# Substitutions in a minibinder against an acetyltransferase

The target is an acetyltransferase from Lactobacillaceae.

Target sequence: MVIQEAPGQLNLVETDQRLASLHYLSLSEHIWVLEQLFVRPGQSATLADHLISRFLEIAADNAVTLKVLDPYAKRYLSVHLTSLLAPNQLPVTGPNAIQPVSEHYPSLEEEKTNESRRP

Starting binder sequence: QAEAEAAEKEAEAALTEELRELIREYRRLYREIQRKSGTPTGSKPPNVESMPLDQKKLYKENLRQMIEALRQQ

The two are predicted to dock like this:
Amino acid sequence: MVIQEAPGQLNLVETDQRLASLHYLSLSEHIWVLEQLFVRPGQSATLADHLISRFLEIAADNAVTLKVLDPYAKRYLSVHLTSLLAPNQLPVTGPNAIQPVSEHYPSLEEEKTNESRRP
Amino acid sequence: QAEAEAAEKEAEAALTEELRELIREYRRLYREIQRKSGTPTGSKPPNVESMPLDQKKLYKENLRQMIEALRQQ
Repeated sequence: MVIQEAPGQLNLVETDQRLASLHYLSLSEHIWVLEQLFVRPGQSATLADHLISRFLEIAADNAVTLKVLDPYAKRYLSVHLTSLLAPNQLPVTGPNAIQPVSEHYPSLEEEKTNESRRP
Repeated sequence: QAEAEAAEKEAEAALTEELRELIREYRRLYREIQRKSGTPTGSKPPNVESMPLDQKKLYKENLRQMIEALRQQ
């Protein structure tokens, strides 16, 4: 499995198939927004953890702090590494029932190709 | 019991539509910031249809906080 970087994305790929993806925006030079995290149905949630861990390394290397929209990722950061979260973000707490969002075929392919579908 | 299930489905549909509206506003505010900085990033908007109900509720809270923060800039 290989993590491939693309503009605003980290993609976990095996045999030309995307198994998981992490989507983010650069809000400013110092702040990024982690928007969503997806895992292919039937794949382990640990793929999401690998993507978040890699994203945290990249964020640290770029001296940015994070705003997080994705609930799975926000729970992860609230539990494992809160120093990278931008201030004034409420943690995601509660039961350990949060799972990464599943993306079905070909939804990840459609999202990738329909980047500007609204306007 | 059927009435309770129908009410839950209607509430989730309303939540999904509310999330779409909030995502549009968040992305509008983001684009205004990027236009001023001259560094636009063209990524796909968040996909709400894939979210389970509990994640939709949590995403909405995170998104409301984000919108409030962006409006203060």

Every structure and outcome here is a computed prediction, with no laboratory measurement behind it.

## Round 1: M66S

Does M66S in the binder improve binding to the target?

Prediction: No, it makes binding far worse. M66, on the binder's second helix, rests against the target's V33, K67 and L69, whereas serine only grazes L69. The binder's Y26 also loses its hydrogen bond and packing with target E35. A short polar side chain probably cannot cover this largely nonpolar patch. The starting design remains the incumbent, the best so far and the base for the next substitution.

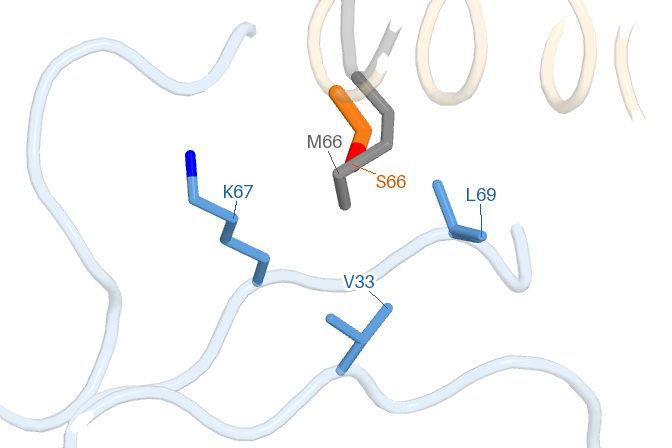
M66S beside target V33, K67 and L69, with the old side chain gray, the new one orange and target residues blue. These views use one predicted model apiece and draw its polar contacts as dashes; the text follows the consensus of the predictions, so the two can differ.

## Round 2: Q34L

Should Q34L go into affinity maturation?

Prediction: It is optional, as binding seems unaffected. Neither glutamine nor leucine at this position on the binder's first helix keeps a stable contact with the target, so the extra hydrophobicity appears to go unused. The incumbent keeps Q34.

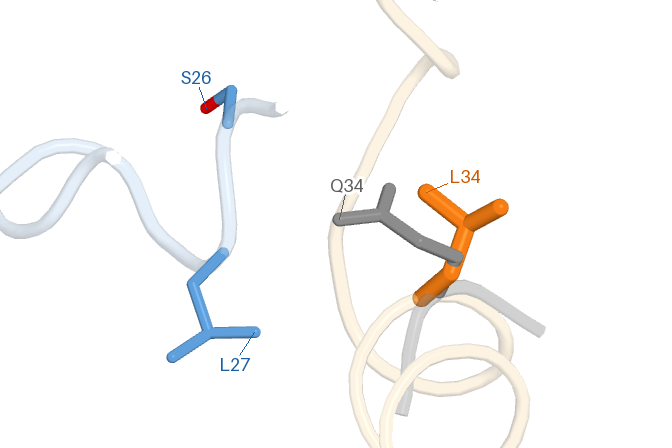
Q34L with target S26 and L27.

## Round 3: R27H and M66D

How do R27H and M66D alter the way the binder recognises the target?

Prediction: Recognition worsens sharply. In the incumbent, R27 on the first helix lies against target L25 and forms a salt bridge with E35, while M66 covers the patch around target L69. The variant cannot be placed reliably, so its contacts are unknown. Losing the bridge and putting a carboxylate on nonpolar surface are both plausible costs. Neither substitution is kept.

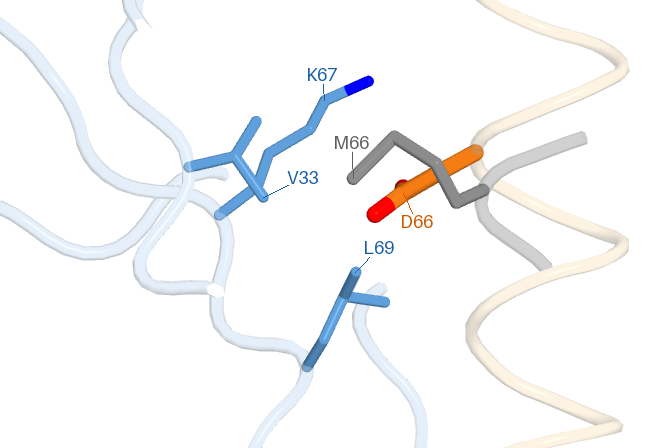
M66D with target V33, K67 and L69.

## Round 4: T41K and S43D

Suppose T41K and S43D are introduced. What happens to binding?

Prediction: Binding stays about level. In the binder's loop, T41 leans on target L25, and S43 brushes target Y24, L25 and E35. Neither charged replacement finds a lasting partner, which suggests that the original contacts contribute little. The incumbent stands.

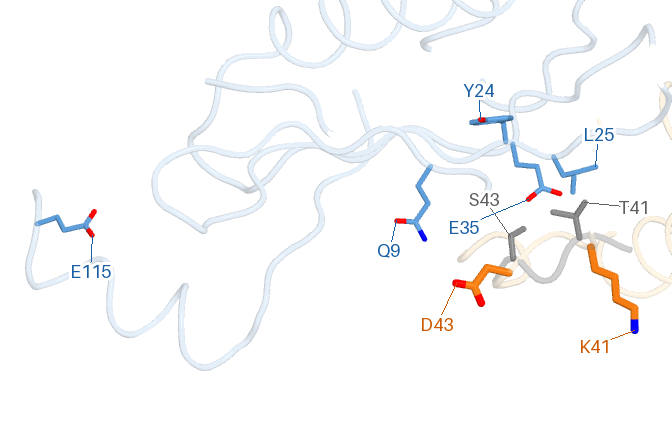
T41K and S43D with target Q9, Y24, L25, E35 and E115.

## Round 5: I33N and L58F

Do I33N and L58F improve binding to the target?

Prediction: No, they make binding worse. On the binder's first helix, I33 packs against target L27, which asparagine hardly reaches. On the second, F58 keeps leucine's contacts with target P71 and V92 and adds K74 and P91, but binder N62 loses its hydrogen bond to the backbone of target L69. Either the thinner nonpolar cover or the bulkier ring could be responsible. Both are dropped.

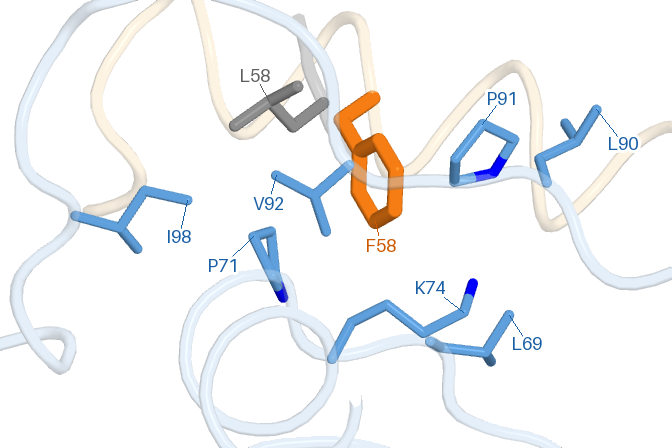
L58F with target residues including P71, K74, P91 and V92.

## Round 6: N62T and L63A

Should N62T and L63A be carried forward?

Prediction: No, they seem to undermine binding. On the binder's second helix, N62 hydrogen-bonds to target K74 and the backbone of L69. Threonine touches both residues but makes neither bond. Next door, alanine gives up most of leucine's contact with target L69. Both losses may matter, and the pair does not separate them. The incumbent is unchanged.

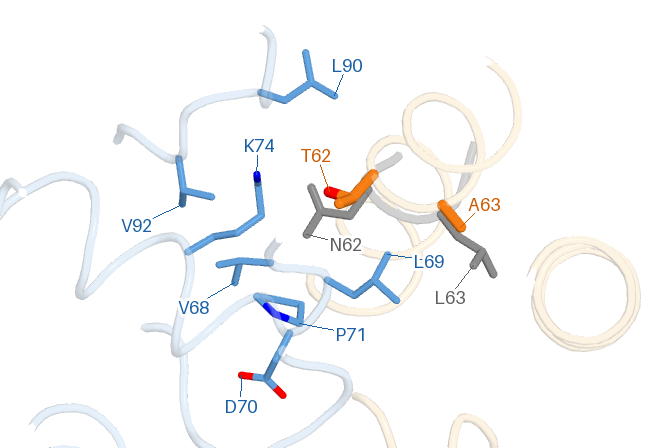
N62T and L63A with target residues including L69, P71 and K74.

## Round 7: P46I

How does P46I alter recognition of the target?

Prediction: Recognition improves. Isoleucine in the binder's loop meets the same target residues as proline, E35 and Q36, so its own contacts do not explain the gain. Nearby, binder K44 now touches target H23, though it also nears the like charge of R18, and binder N47 reaches target F38. Removing proline's rigid ring may let the loop settle differently. The P46I variant becomes the incumbent.

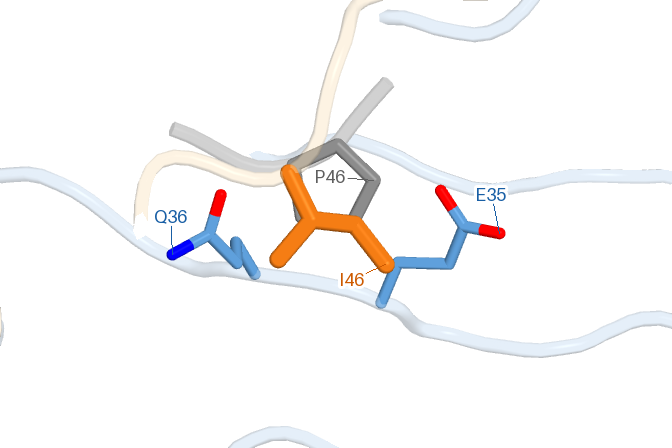
P46I with target E35 and Q36.

## Round 8: R27W and N62V

If R27W and N62V go in together, what happens to binding?

Prediction: Binding decreases. Tryptophan lies against target L25 but gives up arginine's salt bridge with E35. Valine stays against target L69 and K74, yet its side chain cannot make asparagine's hydrogen bonds. Trading polar bonds for plain packing is a likely cost, although neither substitution can be blamed alone. The incumbent stays.

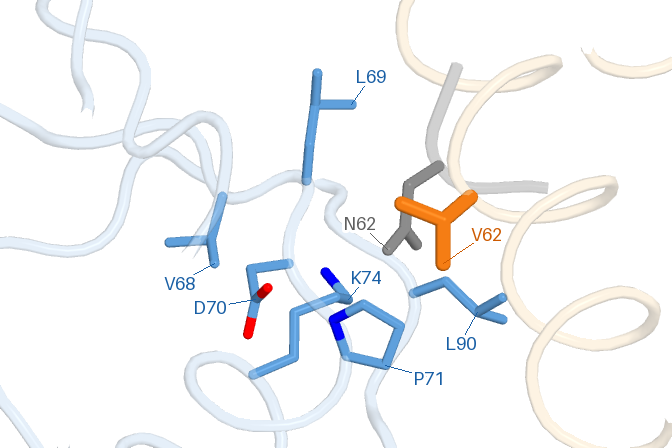
N62V with target residues including L69, D70 and K74.

## Round 9: G42P and N47H

Do G42P and N47H improve binding to the target?

Prediction: Yes. Both sit in the binder's loop. G42 only skims target P7, Y24 and L25, whereas proline settles against L25 and may stiffen the loop. H47 retains asparagine's backbone hydrogen bond to target Q36 and its contact with F38, though the bond to E103 is not seen in this comparison. Both substitutions enter the incumbent, with the credit unresolved by this round.

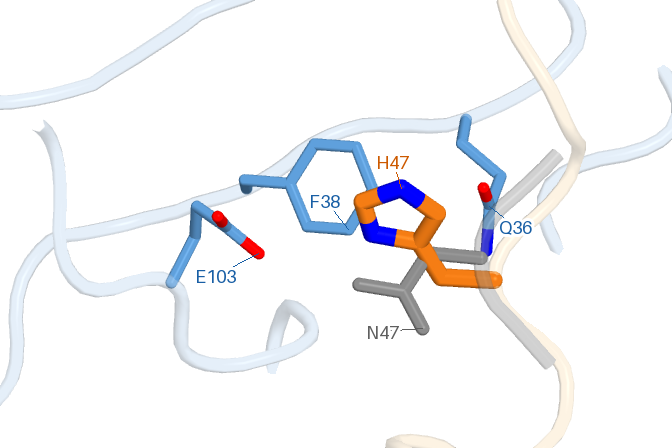
N47H with target Q36, F38 and E103.

## Round 10: Q55Y

Should Q55Y go into affinity maturation?

Prediction: It is optional, since binding seems much the same. Q55, on the binder's second helix, touches target I98 and hydrogen-bonds to the backbone of Q99. Tyrosine spreads over target D70, P71, Y72, I98 and V101, bonding instead to D70 and the backbone of Y72. The contacts do not explain why this broader footprint brings no gain. The incumbent keeps Q55.

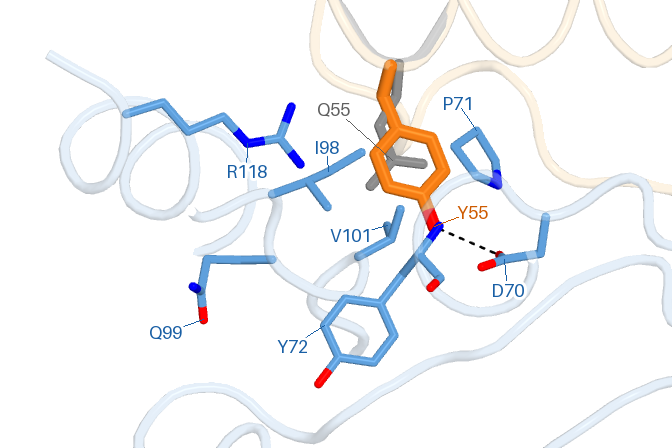
Q55Y with target residues including D70, Y72, I98 and Q99, the old binder overlaid on the new pose.

## Round 11: H47N and Q55Y

How do H47N and Q55Y alter the way the binder recognises the target?

Prediction: Recognition is essentially unchanged. Asparagine keeps the backbone hydrogen bond to target Q36 but loses histidine's contact with F38, and tyrosine again bonds to target D70 and Y72. Since Q55Y alone is roughly neutral, histidine at binder position 47 seems dispensable, which points indirectly to G42P in round 9. The incumbent retains H47 and Q55.

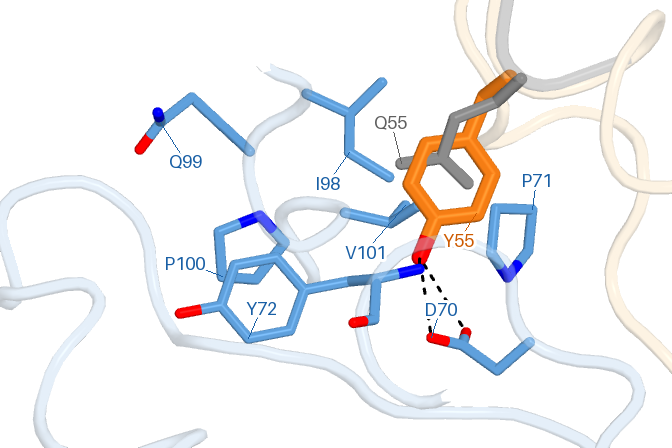
Q55Y with target residues including D70, P71, Y72 and V101.

## Round 12: K9A

Suppose K9A is introduced. What happens to binding?

Prediction: Binding stays put. Position 9 lies early in the binder's first helix, where neither lysine nor alanine engages the target, so there is apparently no interaction to lose. The substitution is not carried forward.

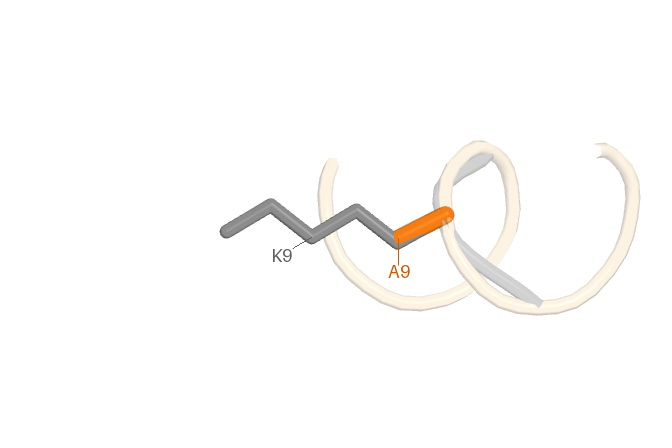
K9A, with the old binder overlaid on the new pose and no target residue near enough to draw.

## Round 13: Y30V and A69E

Do Y30V and A69E improve binding to the target?

Prediction: Yes. On the binder's first helix, valine preserves tyrosine's packing against target L25 and L27 but loses its hydrogen bond to the backbone of S26. Binder Q34 now bonds to that backbone and touches target L27. On the second helix, where A69 has no lasting partner, glutamate forms a salt bridge with target K67 and a hydrogen bond with Q89. The new charge pair, a closer fit around the smaller valine, or both may account for the gain. Both substitutions join the incumbent.

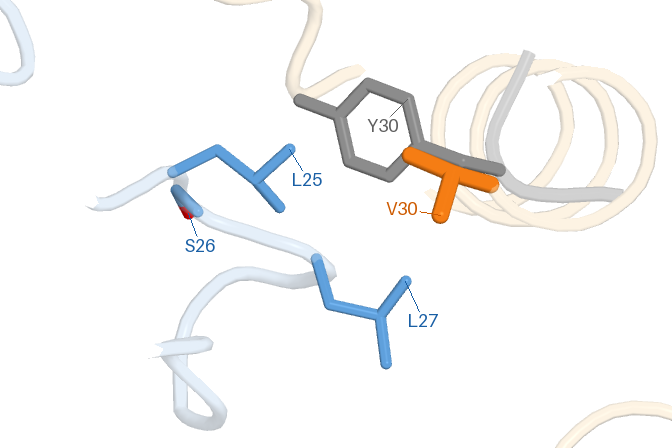
Y30V with target L25, S26 and L27.

## Round 14: L58E

Should L58E be carried forward?

Prediction: It is optional, as binding seems unaffected. Binder L58 sits against target P71, P95 and I98. Glutamate holds on to P71 and exchanges the others for a salt bridge with target R75, which may offset the lost packing. The incumbent keeps leucine.

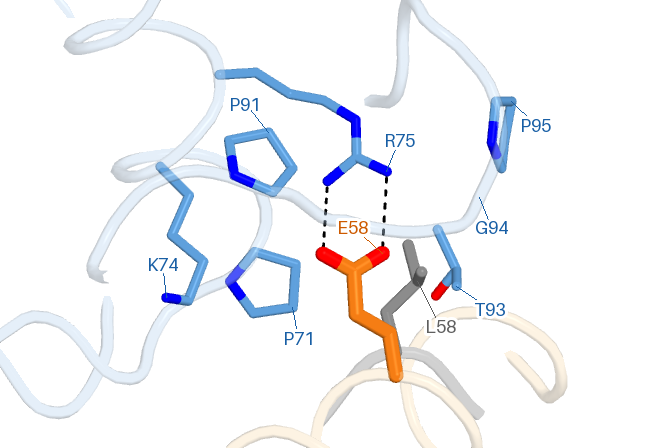
L58E with target residues including P71, R75 and P95.

## Round 15: Y59H and L70E

How do Y59H and L70E alter recognition of the target?

Prediction: Recognition worsens greatly. On the binder's second helix, histidine keeps tyrosine's contacts with target L69 and P71 but lacks its hydrogen bond to the backbone of E35. Binder position 70 leaves target L27 for a salt bridge with K67, and binder E69 loses its bond to target Q89. The new bridge seems a poor exchange for these losses, though the separate effects are unknown. Neither substitution is kept.

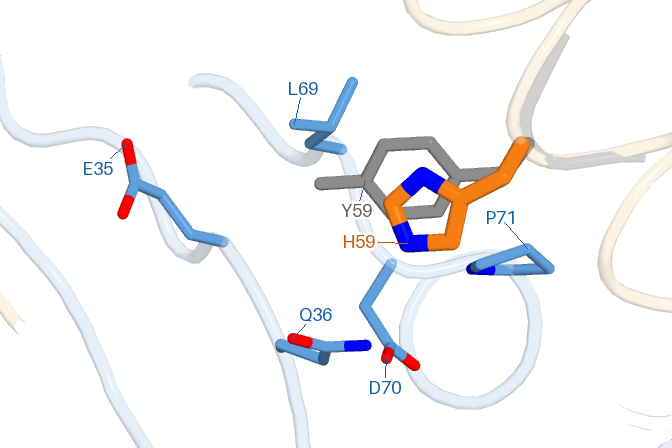
Y59H with target E35, Q36, L69, D70 and P71.

## Round 16: R27Y and L58I

If R27Y and L58I go in together, what happens to binding?

Prediction: Binding holds roughly steady. Tyrosine replaces arginine's salt bridge to target E35 with a hydrogen bond and packing against the same residue. Isoleucine keeps leucine's contacts with target P71 and P95 but loses I98. A neutral hydrogen-bond donor may therefore be an adequate partner for target E35. The incumbent stands.

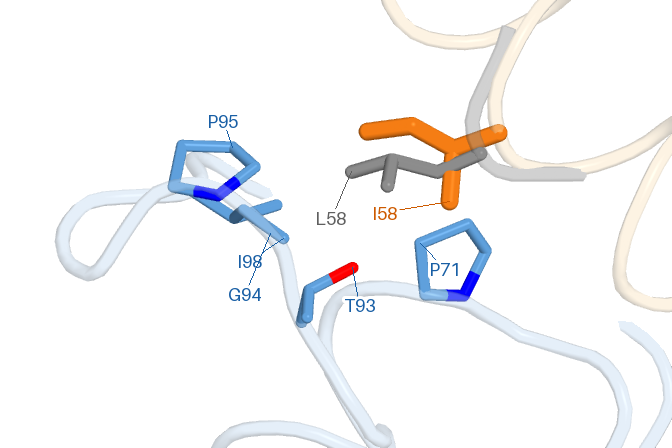
L58I with target P71, T93, G94, P95 and I98.

## The final design

The best design overall is the incumbent from round 13, carrying Y30V, G42P, P46I, N47H and A69E. It is predicted to bind far better than the start, and its interface is modelled with confidence.

Final binder sequence: QAEAEAAEKEAEAALTEELRELIREYRRLVREIQRKSGTPTPSKPIHVESMPLDQKKLYKENLRQMIEELRQQ

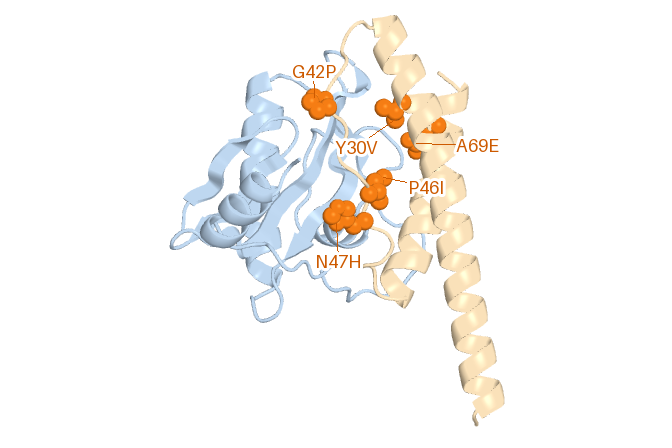
The whole final complex, with the target pale blue, the binder pale orange and side chains that differ from the start as orange spheres.

## What this target wants from a binder

The predictions favor nonpolar cover over two target patches. Binder Y26, Y59, L63 and M66 gather around target L69, while binder V30, I33 and L70 cover target L27. The clearest case is binder position 66, where long, hydrophobic methionine does far better than serine.

Around that cover, they favor side chains that reach polar partners: binder Y59 and N62 for the backbones of target E35 and L69, respectively, and binder arginine or tyrosine at 27 for the target E35 side chain. Binder glutamate at 69, facing target K67, is favored together with valine at 30. These preferences are inferred from paired substitutions.

In the binder's loop, the predictions favor isoleucine at 46 and probably proline at 42, with histidine or asparagine at 47. Binder positions 9, 55 and 58 tolerate some variety.

The changes to avoid are those that shrink the side chains on either nonpolar patch until contact is lost, make them polar or acidic, or remove the hydrogen bonds of binder Y59 and N62. Extra contacts or a new salt bridge do not by themselves ensure stronger predicted binding.